Biochemist: A binder has to repay the cost of stripping water from a protein surface, matching its greasy patches without stranding its charges. Here that surface belongs to a bacteriophage SP-beta YorD domain-containing protein from Paenibacillus, rich in acidic residues.

The target sequence is MSYFCAYDIRDGVGYVYATYHDTESLEGVDGVTVDVLPEPIDNGKDPVLKVNLTDARLYYDYEEPKTADPYTPKVIELEQRITNTELDLAMTQLALTETFEELQVTRQEAADSQLALTELYELMLAGQTGLEAEQTTKGGDEDNG

The starting minibinder, 87 residues long, is GLRRIRLRLQWERRGPSRRVFSAVLSDPAGDVAYFELPWSRDPEAAGENARNAARFIRIHLALWRSRFGLSDRRVRRIERAMRRAAQ

Modelled complex:
């Protein structure tokens, strides 16, 4: 499994902002590819994944943690929930639209098939002139589309 | 046509005070793309959060447009939703 780590360059240092699974490269995107992501050391600091631009190697830099999370507004959490709900709705609307389009095609195919069956039935009746016990109660004339 | 593509956004803790957004795009066959956004609740990091979200939109949605045939309207809708999350 390959990981493509995209980075941005600031002050001669690559700051990783994305990691893509099963990806060798992305056109037009600066990054490095590795088979195994480095793991941070648990030393009580905040690990930051970076790229050494001289040798294209991933490494962790460590920043002193803030003594208190300065303020985590519930607004940020609510915004995340709203965003996820809007994305779910958009994807659901797309899937629904695709389903309606598929249903319309299926209805047309069923209508065409029903017409063809009716024509064959009429041809059979005409070819068999005089058949009496022909069943005209063909409940299956209606196809479910 | 494009169907059954799901995008999930979640934050993950990456240290005593560091958090990131994780974005996973998947279809019924499995994961298609995985994107991690470093995210800080520090008010001074708002610009960095916004830049990370803008990169995600630029890179990921362009890939989705070409690979999955998304319409411009859907791309703009997703784009607005991602920008709101970065604020």

Structural biologist: All the structures and binding effects are computed, and only experiments could confirm them. Each swap is made in the binder and judged against the incumbent, the best design so far.

Biochemist: The starting design has no reliable pose, so its loop residue Ser17 has no assignable partners. Does Ser17→Lys gain or lose affinity?

Structural biologist: It loses predicted affinity. The variant's placement is also uncertain, so contacts can't say why.

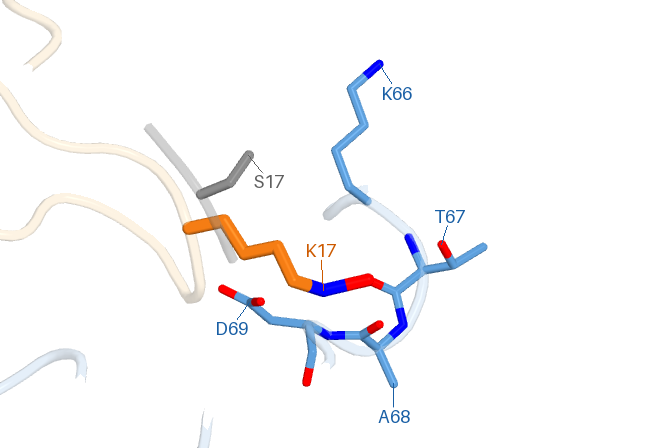
Ser17→Lys, with the old side chain in gray overlaid on the new pose, the new one in orange, and target Lys66, Thr67, Ala68 and Asp69 in blue. In every panel, a dashed line is a polar contact in that particular model; the text goes by what most predictions agree on, which may be fewer bonds.

Biochemist: Ile78, in the binder's second helix, likewise has no known partners. Does Ile78→Arg improve or spoil binding?

Structural biologist: It tends to spoil it in the prediction, again without a dependable pose. A charge replacing a hydrocarbon might disturb the binder's own packing.

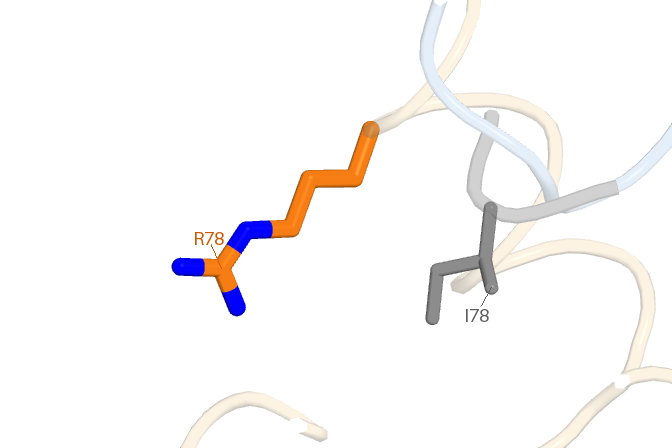
Ile78→Arg, with no target residue near enough to draw.

Biochemist: How does Arg18→His affect affinity? That arginine is in the second strand, its contacts undefined.

Structural biologist: Computed affinity decreases. Histidine is shorter and mostly neutral, but no trustworthy interface emerges to show whether that matters.

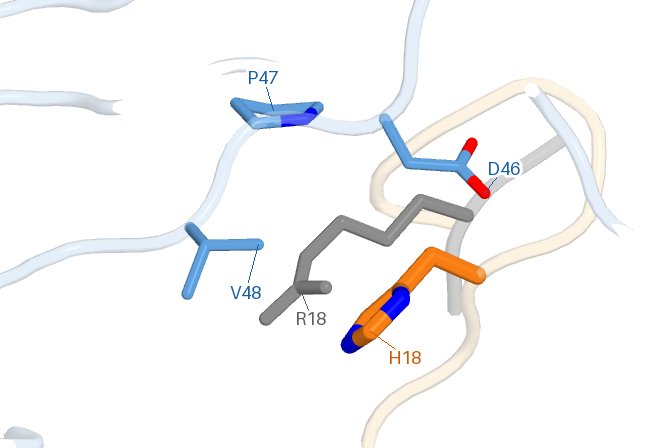
Arg18→His beside target Asp46, Pro47 and Val48.

Biochemist: Leu7, in the first strand, can't be placed against the target either. If Leu7→Arg were built, would it beat the incumbent?

Structural biologist: Probably not; it's expected to fall short. The pose stays unresolved, and so does the cause.

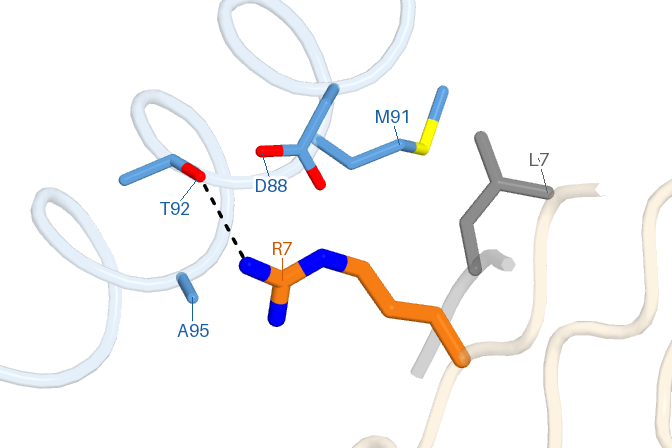
Leu7→Arg with target Asp88, Met91, Thr92 and Ala95.

Biochemist: Back at binder Arg18, with its partners unknown, does Arg18→Tyr gain or lose affinity?

Structural biologist: It's predicted to lose affinity. This ring also yields no credible pose to interpret, and the starting design remains the incumbent.

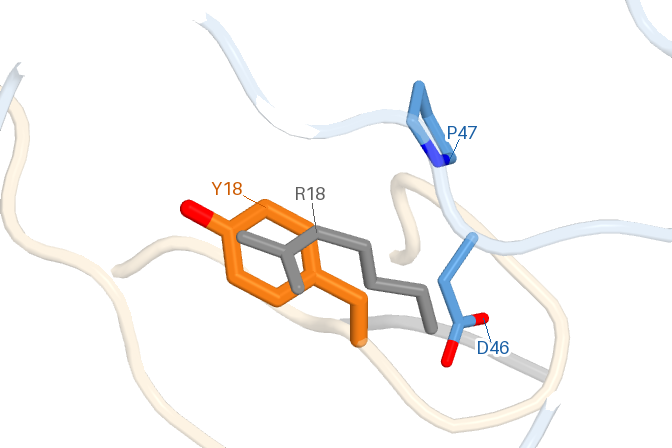
Arg18→Tyr near target Asp46 and Pro47.

Biochemist: His60 sits in the first helix, also without defined contacts. Does His60→Ser improve or spoil binding?

Structural biologist: It improves predicted binding greatly, and this becomes the incumbent. There is now a credible pose, in which Ser60 only grazes target Tyr20. Since serine contributes so little directly, I infer that removing the bulky ring lets the helix settle against the target.

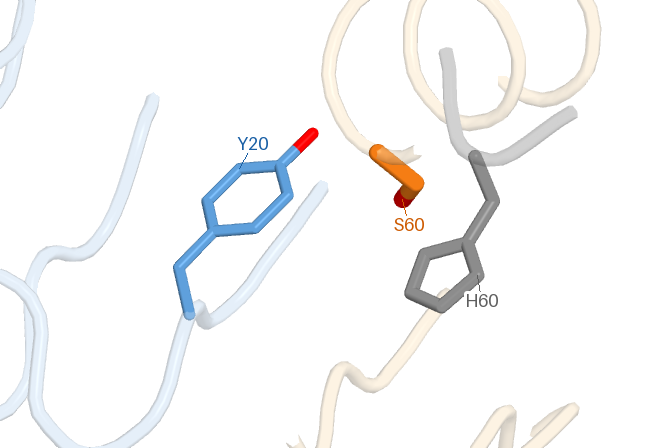
His60→Ser next to target Tyr20.

Biochemist: With Ser60 carried forward, first-strand Leu9 rests against target Met91. What does Leu9→Phe do to affinity?

Structural biologist: Modelled affinity decreases sharply. Phenylalanine reaches target Leu87 as well as Met91, and binder Arg67 gains a hydrogen bond to target Thr23. But binder Gln10 leaves target Asn84, and binder Ser17 loses its bond to the target's Thr67 backbone. The larger ring may push its neighbors out of alignment.

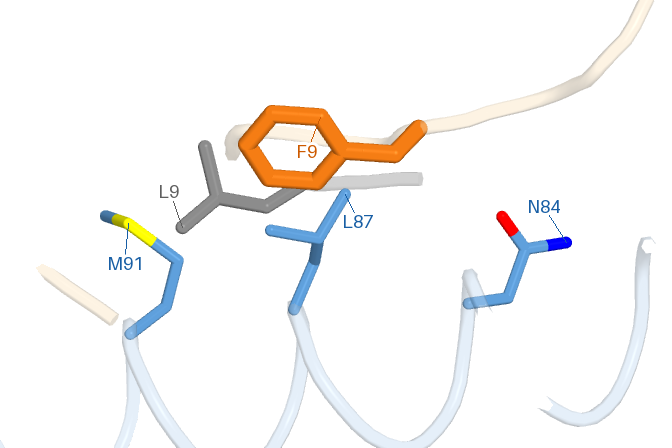
Leu9→Phe with target Asn84, Leu87 and Met91.

Biochemist: Phe35, in the third strand, lies against target Tyr20. Would Phe35→Trp outdo the incumbent?

Structural biologist: Probably not; it's predicted to fall far short, and the pose becomes unreliable. The space beside Tyr20 may be too tight for an indole.

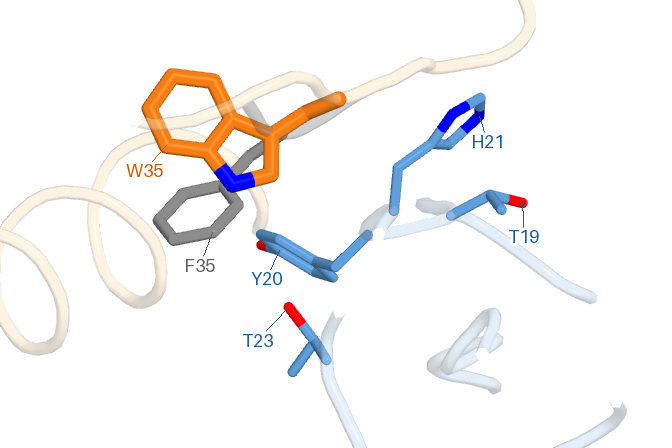
Phe35→Trp with target Thr19, Tyr20, His21 and Thr23.

Biochemist: Arg67, in the first helix, just brushes target Asp22. Is Arg67→Leu a gain or a loss?

Structural biologist: A large loss of predicted affinity, with no convincing pose left. So light a contact hardly explains that, though a positive charge near the aspartate may matter even without close packing.

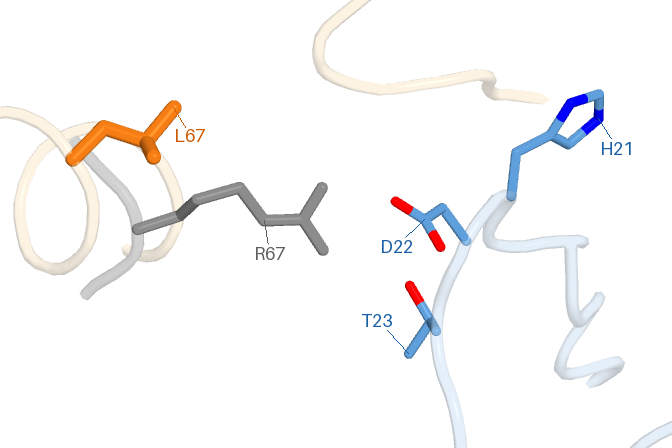
Arg67→Leu placed on the earlier pose, near target His21, Asp22 and Thr23.

Biochemist: Ala85, late in the second helix, sits against target Leu87. Does Ala85→Arg help or spoil binding?

Structural biologist: It spoils modelled binding badly. Arginine hydrogen-bonds to the target's Glu86 backbone and meets Glu86 and Ala90. Despite some gains elsewhere, binder Gln10 and Trp11 lose target Asn84, and binder Arg41 loses its salt bridge to target Asp69. Accommodating the long side chain seems to cost more than it returns.

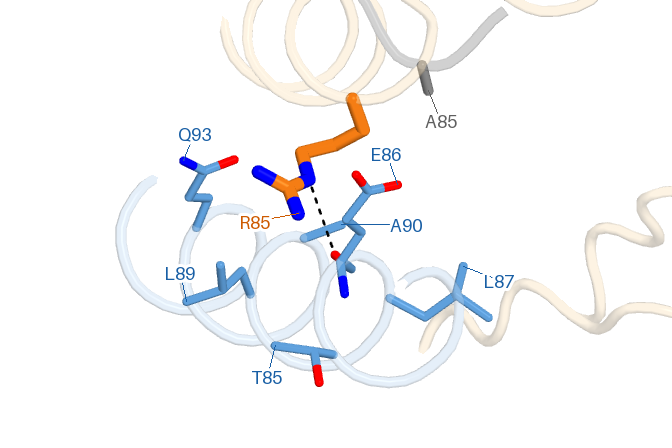
Ala85→Arg with target Glu86, Leu87, Ala90 and their neighbors.

Biochemist: Third-strand Leu37 makes only glancing contact with target Tyr17. How does affinity respond to Leu37→Lys?

Structural biologist: Computed affinity drops steeply, and the binder can't be placed with confidence. The old contact explains little; perhaps leucine supports the binder's own fold.

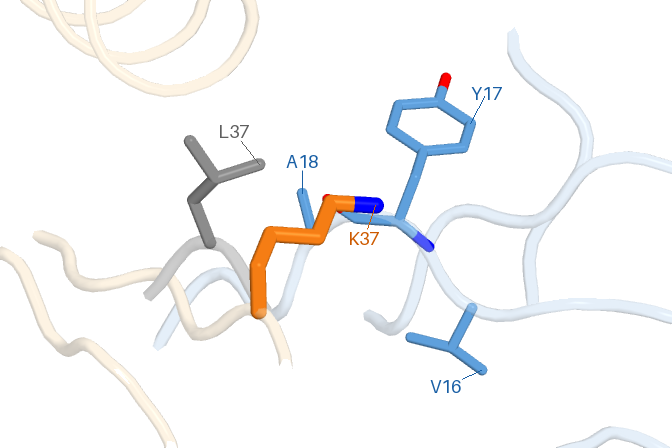
Leu37→Lys placed on the earlier pose, beside target Val16, Tyr17 and Ala18.

Biochemist: Binder Arg18 now lies against target Asp46 and Val48, its backbone hydrogen-bonding to Asp46. Would Arg18→Ile beat the incumbent?

Structural biologist: Most likely, yes. It's predicted to bind better and becomes the incumbent. Isoleucine keeps the bond and packing with Asp46 but gives up Val48. Binder Arg14, Ser17 and Arg77 gain contacts with target Pro47, Thr67 and Glu98 respectively, while binder Ala85 eases off target Leu87. A beta-branched residue may steady this strand better than histidine or tyrosine, though those were tried without Ser60.

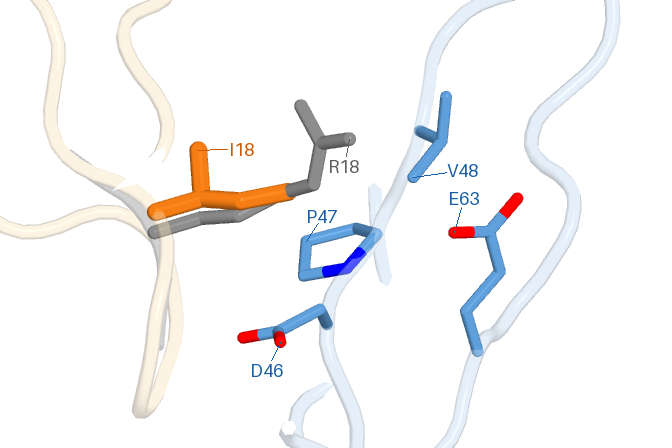
Arg18→Ile with target Asp46, Pro47, Val48 and Glu63.

Biochemist: We carry Ile18 and Ser60, then. Second-helix Ala81 scarcely reaches target Met91. Does Ala81→Leu gain or lose affinity?

Structural biologist: Neither, by the prediction, so alanine stays. Leucine nestles against target Ala90, Met91 and Leu94, and binder Leu7 also reaches Leu94. However, binder Arg8, Gln10 and Ser17 lose contacts with target Asp88, Asn84 and Thr67 respectively. The gains and losses appear to cancel.

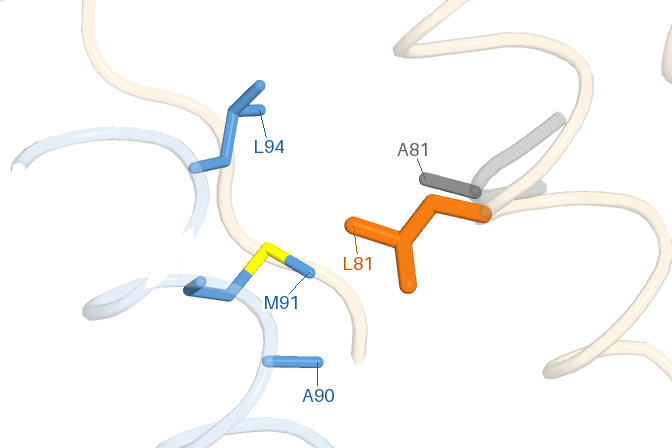
Ala81→Leu with target Ala90, Met91 and Leu94.

Biochemist: Binder Ala85 now only skims target Leu87. Does Ala85→Lys improve or spoil binding?

Structural biologist: It's expected to spoil it severely. Lysine hardly meets target Glu86, and the binder shifts. New contacts form, but binder Arg8 loses target Asp88, and binder Gln10 and Trp11 lose target Asn84. As arginine also costs those Asn84 contacts, long cationic side chains seem to fit poorly here.

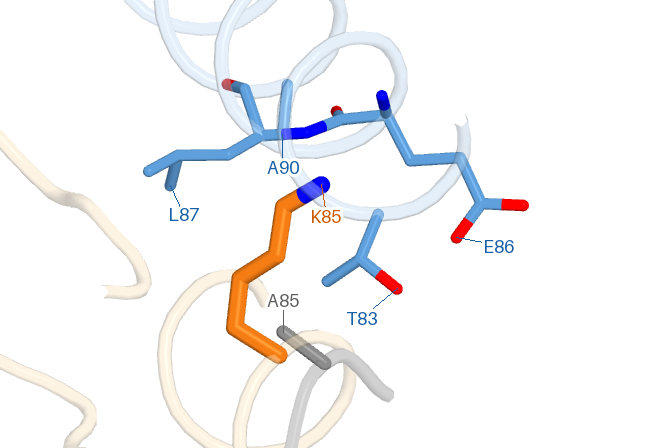
Ala85→Lys with target Thr83, Glu86, Leu87 and Ala90.

Biochemist: Pro16, in a binder loop, tucks against target Gly44, Lys45, Asp46 and Pro65. What is the effect of Pro16→His?

Structural biologist: Predicted affinity decreases greatly, and no reliable pose remains. Proline's compact ring probably both fits this surface and holds the loop in shape.

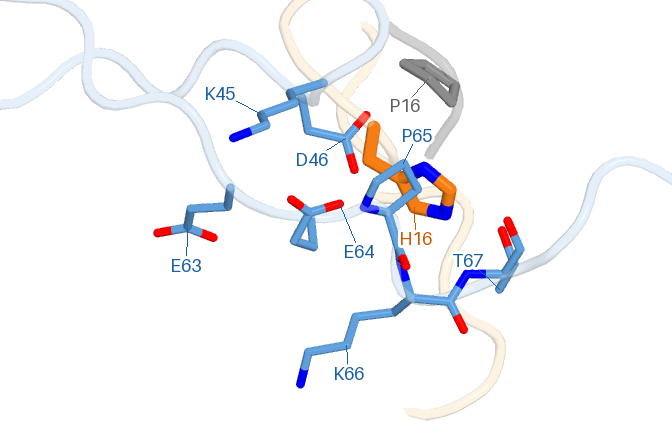
Pro16→His placed on the earlier pose, near target Lys45, Asp46 and Glu63 through Thr67.

Biochemist: Leu2, in the binder's amino-terminal loop, leans on target Glu98. Would Leu2→Pro bind better than the incumbent?

Structural biologist: Probably not; it's computed to fall short. Proline still meets Glu98, but binder Gln10, Ser17 and Arg67 lose contacts with target Asn84, Thr67 and Asp22 respectively. The local contact doesn't explain those distant changes.

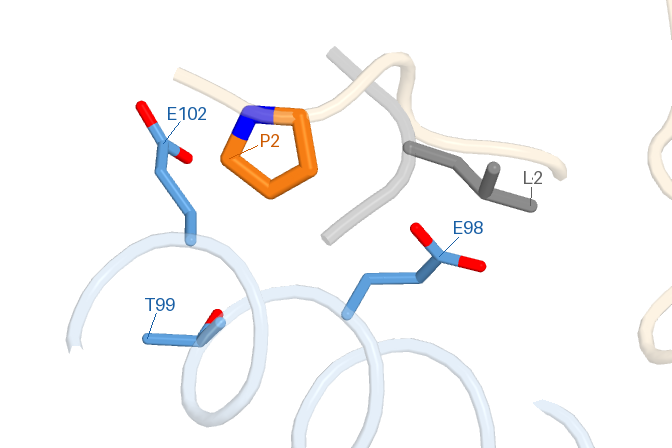
Leu2→Pro with target Glu98, Thr99 and Glu102.

Biochemist: First-strand Leu7 now presses against target Met91. Does Leu7→Met gain or lose affinity?

Structural biologist: It loses a great deal in the model. Methionine contacts target Met91 and Leu94, but the binder moves. It picks up contacts with target Asp8, Tyr17 and His21, while its first strand loses links to target Asp88 and Asn84. The longer reach may favor a poorer overall alignment.

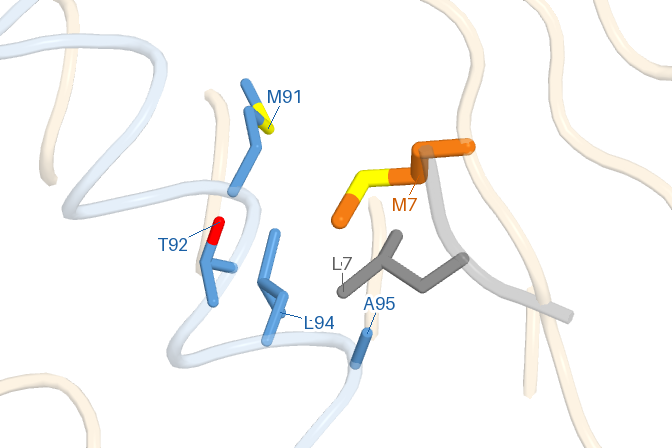
Leu7→Met with target Met91, Thr92, Leu94 and Ala95.

Biochemist: Glu48, in the first helix, forms a salt bridge with target Arg10. Does Glu48→Trp improve binding or harm it?

Structural biologist: It harms predicted binding greatly. Tryptophan merely brushes target Asp8, Arg10 and Tyr15 through Tyr17, and losses elsewhere include binder Arg8's bridge to target Asp88. Loose aromatic contact is apparently a poor substitute for a charge pair.

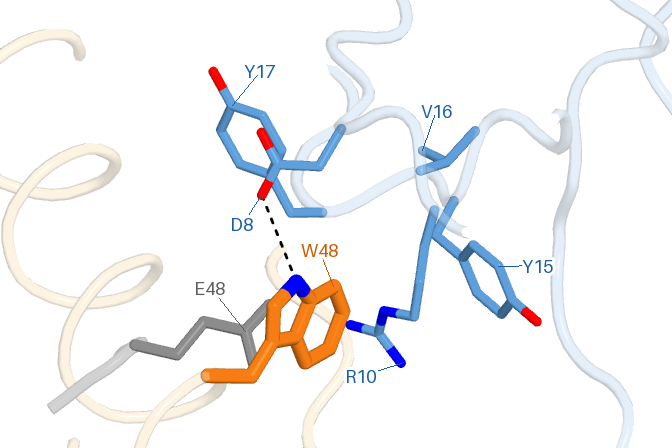
Glu48→Trp with target Asp8, Arg10, Tyr15, Val16 and Tyr17.

Biochemist: Binder Pro16 still sits against target Gly44 through Asp46 and Pro65. How does Pro16→Ala affect affinity?

Structural biologist: Computed affinity falls sharply. Alanine keeps Pro65, and its backbone hydrogen-bonds to Asp46, but the remaining local packing goes. Binder Leu7 and Leu9 also leave target Met91, and binder Arg8 loses target Asp88. With both a smaller and a larger replacement faring badly, proline's shape and rigidity look important.

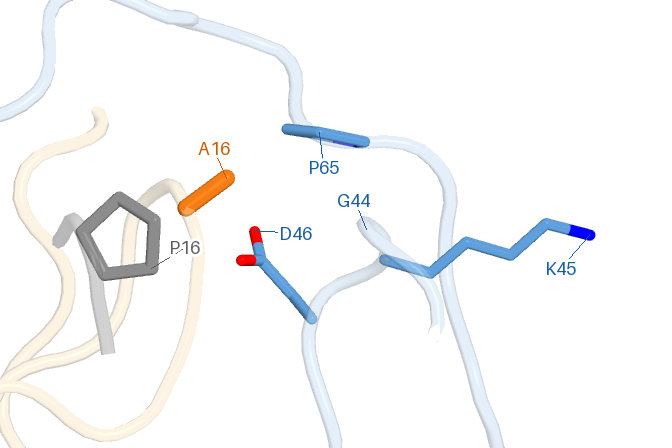
Pro16→Ala with target Gly44, Lys45, Asp46 and Pro65.

Biochemist: Which design comes out best overall?

Structural biologist: The one carrying His60→Ser and Arg18→Ile, which has a confidently modelled interface and is predicted to bind far better than the start.

Its sequence is GLRRIRLRLQWERRGPSIRVFSAVLSDPAGDVAYFELPWSRDPEAAGENARNAARFIRISLALWRSRFGLSDRRVRRIERAMRRAAQ

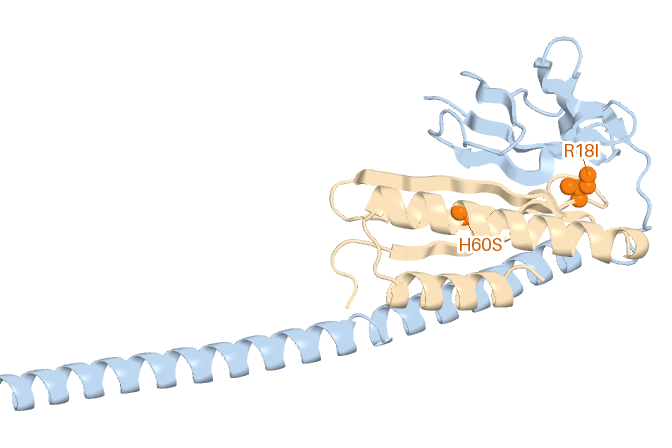
The whole final complex, with the target pale blue, the binder pale orange, and the side chains of Ile18 and Ser60 as orange spheres.

Biochemist: So what does this target want from a binder?

Structural biologist: The predictions favor strand pairing backed by hydrophobic packing. Binder Tyr34 and Glu36 pair backbone to backbone with target His21 and Thr19, while binder Phe35, Phe56, Ile59 and Leu63 gather around target Tyr20, with a small serine nearby at position 60. At target Asp46 and the loop from Pro65 to Thr67, they favor the binder's rigid Pro16, hydrogen-bonding Ser17 and branched Ile18. Along the target's helix, binder Leu7 and Leu9 cover Met91, while binder Gln10 and Trp11 engage Asn84.

Complementary charges complete the modelled interface. Binder Arg8, Arg13, Arg55 and Arg67 pair with target Asp88, Asp69, Asp8 and Asp22 respectively, binder Arg73 and Arg77 meet the target's Glu98 and Glu101 patch, and binder Glu48 pairs with target Arg10. Most of these pairs aren't tested by a swap.

The predictions argue against replacing the binder's Pro16, removing the charge at 48 or 67, enlarging 9 or 35, lengthening 7, or putting proline at 2 or positive charge at 17, 37, 78 or 85. They favor keeping the whole interface aligned over adding contacts at one spot.